Shaping a nanobody against an SCP2 domain-containing protein

How does a binder hold on to a surface where charge and grease sit side by side? That was the problem posed by this site on an SCP2 domain-containing protein from Bacillaceae. Across a short strand and its neighbouring loops and helices, lysines and arginines that like water lay among hydrophobic side chains that prefer to be covered. Every structure and outcome here was predicted by computation, and none was measured in an assay.

The target sequence was: MQDKESVPRNKAYIDYRILRCTLMEQLAKSFIQELEQKQHVFQVLQNRRLTVHFHSEAEHLYLRIEDGRADVISPIECEMEIYGPKTTLTHLFQKKIKLRQLMKEQPIQIKGPFRSILLLETILYLGKN

The starting nanobody was: EVQLVESGGGVVQPGRSLRLSCAASGFTFSDYRMHWVRQAPGKGLEWIGNIFDESYRNYNPSLKSLVTISRDDSTNTLYLQMNSLRAEDTAIYYCARAEFYYYYGNFLLSIDSWGKGTLVTVSS

Folding the sequences together gives this model.
Amino acid sequence: MQDKESVPRNKAYIDYRILRCTLMEQLAKSFIQELEQKQHVFQVLQNRRLTVHFHSEAEHLYLRIEDGRADVISPIECEMEIYGPKTTLTHLFQKKIKLRQLMKEQPIQIKGPFRSILLLETILYLGKN
Amino acid sequence: EVQLVESGGGVVQPGRSLRLSCAASGFTFSDYRMHWVRQAPGKGLEWIGNIFDESYRNYNPSLKSLVTISRDDSTNTLYLQMNSLRAEDTAIYYCARAEFYYYYGNFLLSIDSWGKGTLVTVSS
Repeated sequence: MQDKESVPRNKAYIDYRILRCTLMEQLAKSFIQELEQKQHVFQVLQNRRLTVHFHSEAEHLYLRIEDGRADVISPIECEMEIYGPKTTLTHLFQKKIKLRQLMKEQPIQIKGPFRSILLLETILYLGKN
Repeated sequence: EVQLVESGGGVVQPGRSLRLSCAASGFTFSDYRMHWVRQAPGKGLEWIGNIFDESYRNYNPSLKSLVTISRDDSTNTLYLQMNSLRAEDTAIYYCARAEFYYYYGNFLLSIDSWGKGTLVTVSS
């Protein structure tokens, strides 16, 4: 009776598909690959580190951007939080549109230092092909 | 830990000028866009303007000729200069840390921190 442990089925790591990234995480990693090919874009940071938490319903993504690299990271308290529908948040990684313009067109909210928001906008915009 | 403390309010005669201050602590002041808002007796909040730096300064069009917002990042202080004060400028003035967002075509202000306010009374 045990088990079935659905422990394996309740523990996402047992299922190979569950070990894979969420859609937002996959798209963020694809963006990171493109961004890291454009090392000059990181110059806008001037030694700052950005941390941002993207939140859509039950899906969370934590991103760190610093000198020369960006990483999808484990959950931490981030300086910026971005809330919105999943489709809107995936557009940040896929479409050549500025963050503040997207905010005017879709229901997205951003909290955090304005300087960090401007830097993130620049990196998201210039880091995409 | 974020604290915003307004000061400089008081009773002032019509036609005079007044400078309000806001002392900020508990965050990296220079990284944030800061706002002034006010609330007249029995009225809703009215946005006065904001500032990030010399390039990012915006005002409520109806108040633009009467107010100037400035900041000193070395002392973590936000300022509001008001000129040619009128009785209708009587209000509680608040310093706020906030961001704008759009909701169905409406331009809205999301205030994440603000002070207790300082009262300005314009009266003979």

Numbering runs sequentially along each chain, without an antibody scheme. All mutations were in the binder, and each mutant was made from the best design up to that point, which I'll call the parent sequence. At the start, D31 in the binder's CDR1 formed salt bridges with the target's R48 and R115, while F52 and Y56 in CDR2 leaned on the target's F114.

We begin in CDR3, with Y101F and Y102E. Y101 had only grazed the target's I108 and Q109, and Y102 had rested against its K104. The predicted effect on binding, judged against the parent sequence, was a large reduction. No reliable pose emerged, so the contacts offer no explanation, and we can't divide the blame between the mutations.

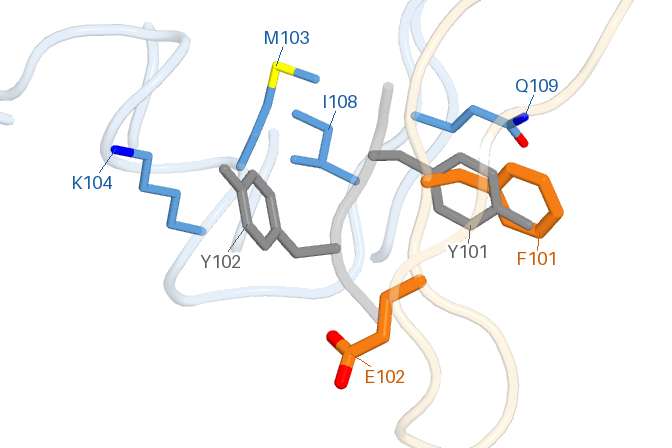
Y101F and Y102E are laid onto the parent's pose near target M103, K104, I108 and Q109, with old side chains gray, new ones orange and target residues blue. Dashes in these pictures mark polar contacts in a single prediction; the description keeps to bonds found in a majority of the models.

Next came Y32M in CDR1, where the tyrosine had lain against the target's G112 and P113. This mutant was predicted to bind far more weakly than the parent sequence. It could not be placed with confidence. Aromatic rings often stack well on proline, and a flexible methionine may have been a poor substitute.

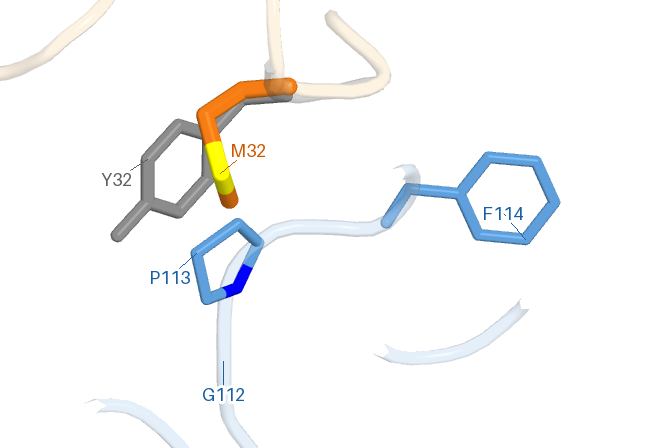
Y32M is overlaid on the parent's pose beside target G112, P113 and F114.

One position along, R33L replaced an arginine that touched the target's F114. In modelled affinity, this was a large improvement, and the mutant became the parent sequence. Leucine still touched F114, but the pose shifted. The binder's F52 reached target L118, and its E99 met target G112 and formed a salt bridge with K111, while its Y32 left G112. Leucine probably suited the phenyl ring while removing a positive charge from beside an already basic surface.

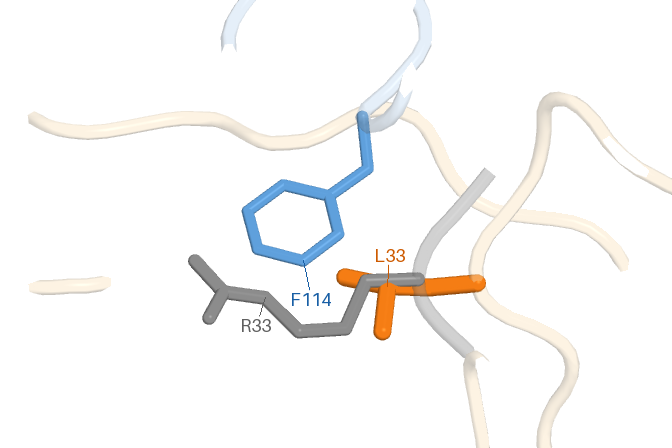
R33L is shown with target F114.

With L33 in place, Y32V changed the tyrosine that now rested on target P113 alone. The computed effect, relative to the parent sequence, was a steep drop in binding. There was no trustworthy pose to inspect, though a short, branched valine plausibly could not cover the proline as a ring did.

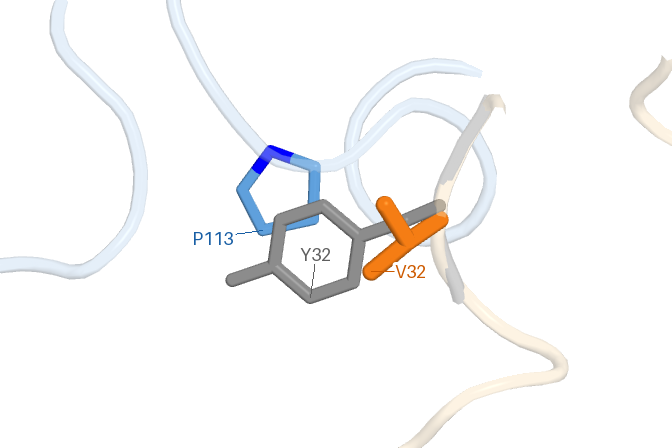
Y32V is superimposed on the parent's pose next to target P113.

Y104G and S110Y came together in CDR3. Y104 had contacted the target's P107 and I108, with a backbone hydrogen bond to I108, while S110 had just brushed its K111. This binder was expected to hold much more weakly than the parent sequence. Neither new residue kept a steady contact, the E99 salt bridge to target K111 disappeared, and binder Y101 left target Q109. Glycine may have loosened the loop, but the added tyrosine could also have contributed.

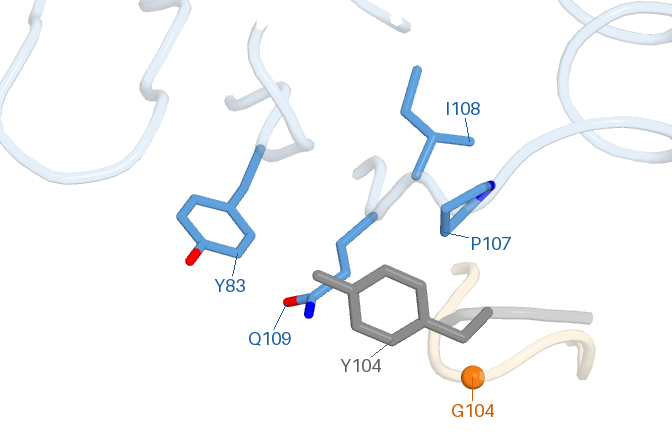
Y104G is shown with target Y83, P107, I108 and Q109.

E99I then replaced the CDR3 glutamate that lay along target K111 and G112 and paired with the lysine's charge. Predicted affinity declined sharply from that of the parent sequence. Isoleucine kept both neighbours without the salt bridge. Although binder F107 gained target I117, binder F100 lost target M103 and I110, and binder Y101 lost target Q109. The missing charge may have mattered in this pose, or branching near the backbone may have disturbed the loop.

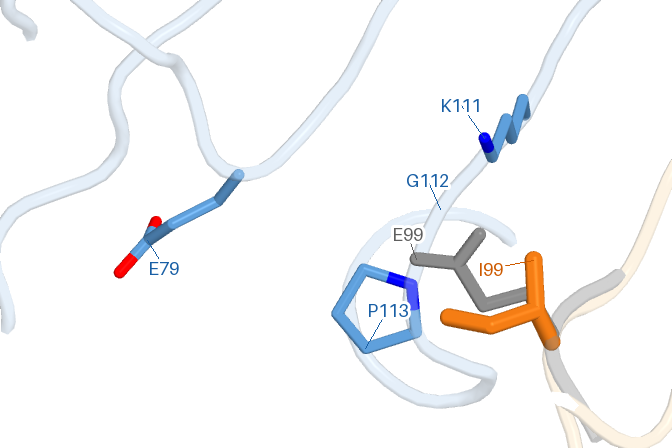
E99I appears among target E79, K111, G112 and P113.

Another mutant combined Y103L with S110Y. In CDR3, Y103 had sat against the target's Q109, and S110 had skimmed its K111. The effect on modelled binding, compared with the parent sequence, was a large loss. Leucine still reached Q109, but Y110 found no stable partner, and binder Y104 lost its packing and backbone bond with target I108. Both mutants carrying S110Y fared badly, which makes it a suspect, though it was never tried alone.

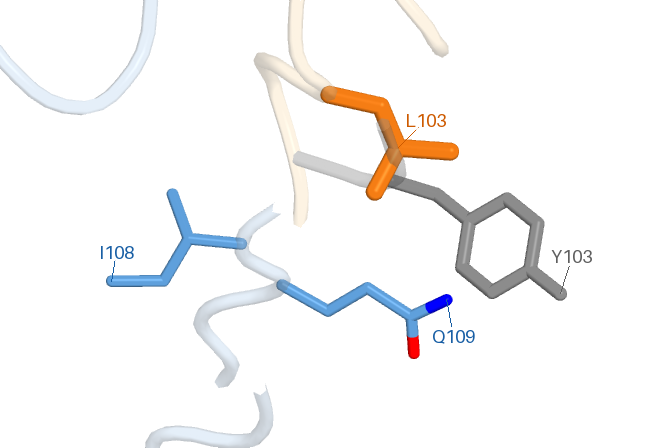
Y103L is shown beside target I108 and Q109.

Y32L and Y103T exchanged the tyrosines that touched target P113 and Q109, respectively. This mutant was computed to bind far less well than the parent sequence, and its pose was uncertain. That fits a preference for a ring at binder position 32, although the threonine may have shared the responsibility.

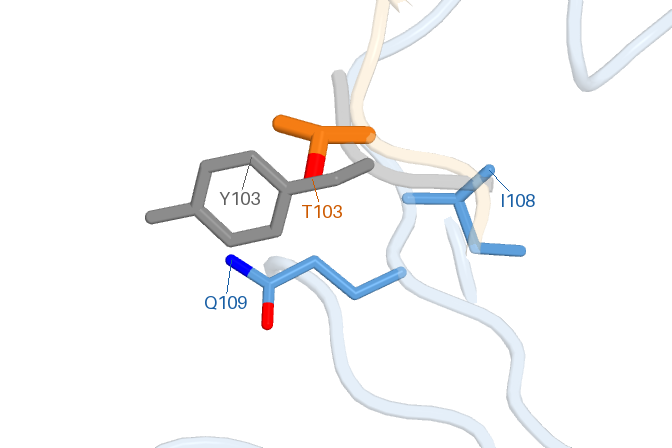
Y103T is drawn with target I108 and Q109.

Now consider Y101W with Y102N. In the parent, Y101 touched target Q109 and K111. Y102 lay against target M103 and I108, hydrogen bonded to the M103 backbone, and paired its own backbone with that of I110. Predicted affinity improved, and both mutations were carried into the new parent sequence.

The pose shifted, and W101 settled against target M103, I110, F114 and I117, taking over the backbone bond to I110 and adding a hydrogen bond to the G112 backbone. N102 made only glancing contact. Binder E99 traded its salt bridge for a backbone bond to target G112, binder F100 moved from target M103 and I110 to K111, and binder Y103 met target K104. The pair apparently realigned CDR3 along the strand, putting a large ring on the hydrophobic patch.

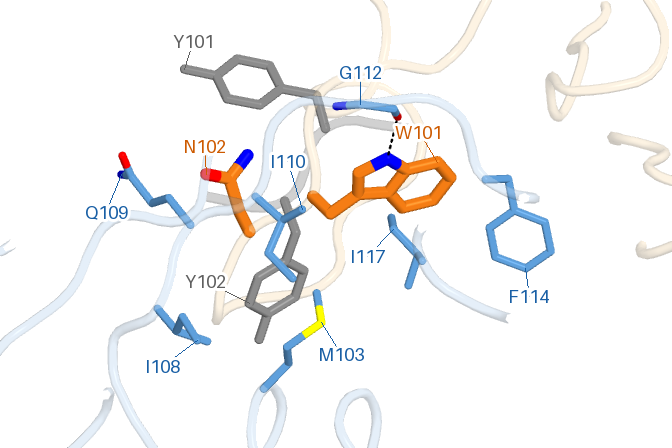
Y101W and Y102N are shown with target M103, I108, Q109, I110, G112, F114 and I117.

W101L and N102M then changed that same tryptophan on the patch and the asparagine that grazed target M103, I108 and Q109. Judged against the parent sequence, the expected effect was a large reduction in binding. Leucine touched target R100, M103 and F114 but lacked the tryptophan's hydrogen bonds, and methionine scarcely reached M103. Binder Y103 also lost target Q106 and P107. The smaller side chain at 101 may have seated the loop less securely, though its effect wasn't isolated.

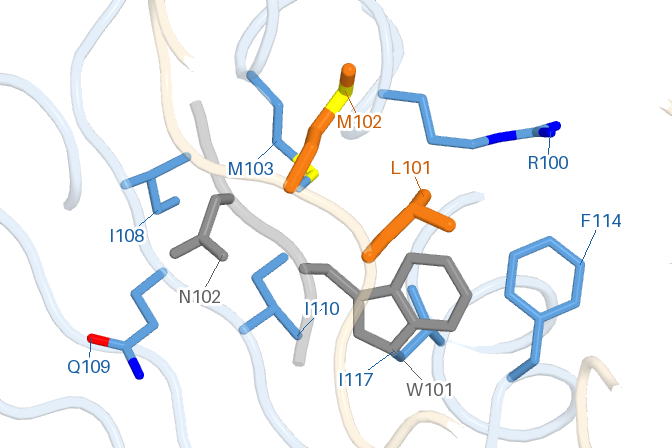
W101L and N102M appear with target R100, M103, I108, Q109, I110, F114 and I117.

L33M and Y56L altered CDR1 and CDR2 residues that both pressed on target F114. This binder was predicted to be much weaker than the parent sequence. Both replacements still touched F114, and binder Y104 gained target K104, but binder W101 lost its bond to target G112, and binder Y103 left target Q106 and P107. Perhaps a changed fit around F114 was passed along to CDR3.

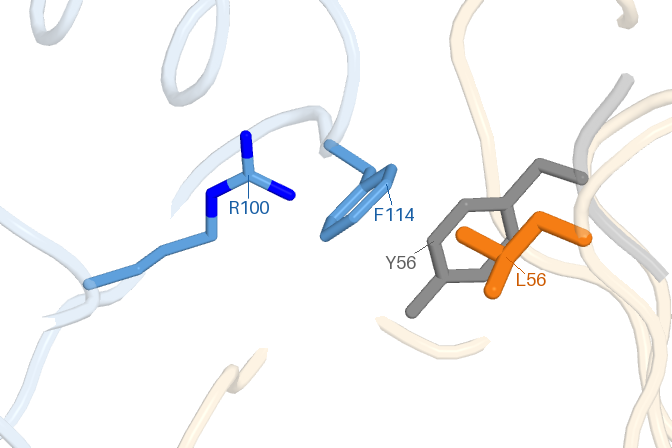
Y56L is shown near target R100 and F114.

E99M came with W101Y. The glutamate had contacted target K111 and G112, and the tryptophan had covered target M103, I110, F114 and I117. Computed affinity rose, making this mutant the parent sequence. Methionine kept the glutamate's contacts, including the backbone bond to G112. Tyrosine kept M103, F114, I117 and the backbone bond to I110, while binder N102 settled against target Q109. With the salt bridge already gone, an uncharged, unbranched chain at 99 may have been easier to bury.

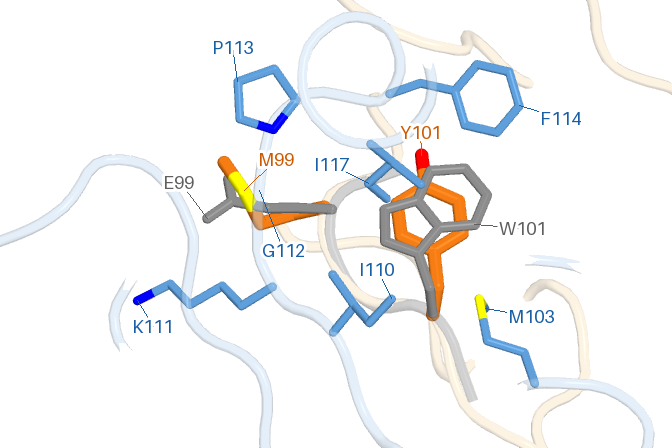
E99M and W101Y are drawn with target M103, I110, K111, G112, P113, F114 and I117.

Back in CDR2, F52E was paired with Y56W. F52 had spanned target F114, R115 and L118, and Y56 had touched F114. The predicted effect on binding, set against the parent sequence, was a severe reduction. No dependable pose was found. Putting a carboxylate against hydrophobic residues could have been costly, as could the extra bulk at 56.

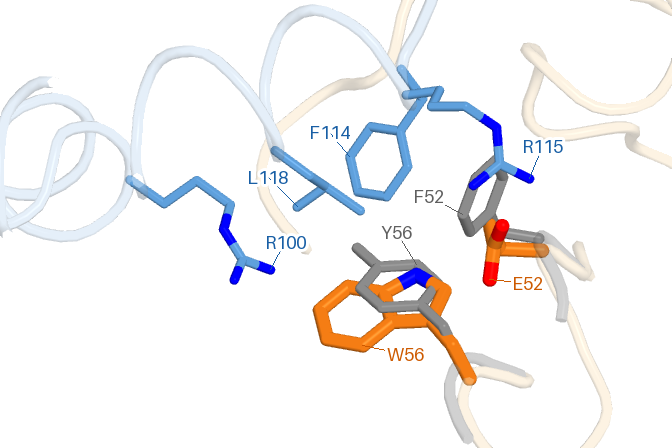
F52E and Y56W are laid onto the parent's pose beside target R100, F114, R115 and L118.

F52W and Y101I enlarged the ring facing target F114, R115 and L118 and removed the one facing target M103, F114 and I117. This mutant was modelled as binding far more weakly than the parent sequence. Both positions kept their partners, yet binder N102 lost target Q109, and binder Y103 lost target E105 and Q106. Either change of shape might have nudged CDR3 away.

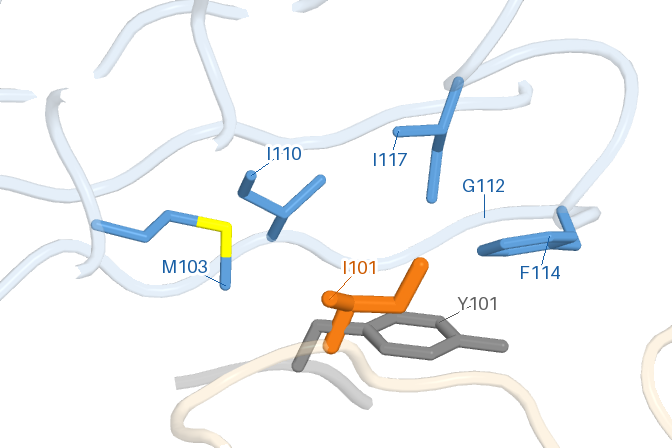
Y101I is shown with target M103, I110, G112, F114 and I117.

Y101W, on its own, replaced the tyrosine lying against target M103, F114 and I117. Predicted affinity showed little departure from the parent sequence, which was retained. Tryptophan regained the hydrogen bond to target G112 and packed against I110 in place of M103, while binder N102 lost target Q109. Since the two rings performed about equally here, the earlier gain from E99M with W101Y probably came from the methionine.

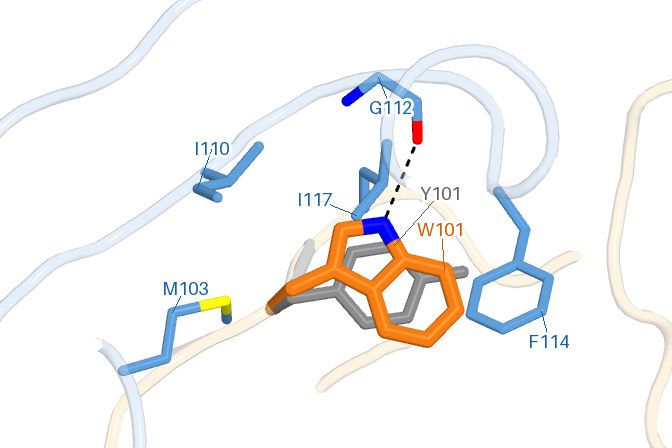
Y101W appears beside target M103, I110, G112, F114 and I117.

The best design overall carried R33L, E99M and Y102N, and it was predicted to bind far better than the start, with a confidently modelled interface.

Its sequence was: EVQLVESGGGVVQPGRSLRLSCAASGFTFSDYLMHWVRQAPGKGLEWIGNIFDESYRNYNPSLKSLVTISRDDSTNTLYLQMNSLRAEDTAIYYCARAMFYNYYGNFLLSIDSWGKGTLVTVSS

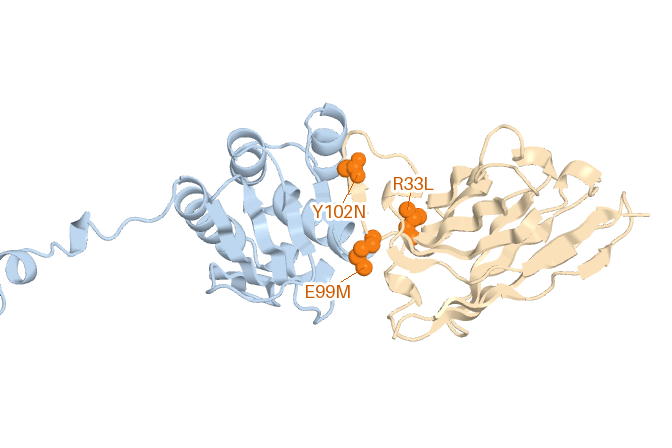
The whole final complex is shown with the target pale blue, the binder pale orange and the side chains that differ from the start as orange spheres.

So what did this target want? Around its F114, the predictions favored hydrophobic cover from the binder's L33, F52 and Y56, with leucine much preferred to arginine at 33. They favored keeping binder Y32 against target P113. Binder D31 retained its salt bridges to target R48 and R115, although it was never varied.

In CDR3, the predictions favored backbone hydrogen bonds from binder positions 99, 101 and 103 to target G112, I110 and I108. The side chains that went with this were methionine at 99, tyrosine or tryptophan on the hydrophobic patch at 101, asparagine at 102, and tyrosine at 103, lying along target K104 through P107.

They argued against aliphatic replacements at binder position 32 and, in the pose where it was tried, isoleucine at 99. Less certainly, because the mutations came in pairs, they also disfavored aliphatic residues at 101, glutamate or methionine at 102, tyrosine at 110, and the replacements tried for the binder's rings at 52, 56, 103 and 104.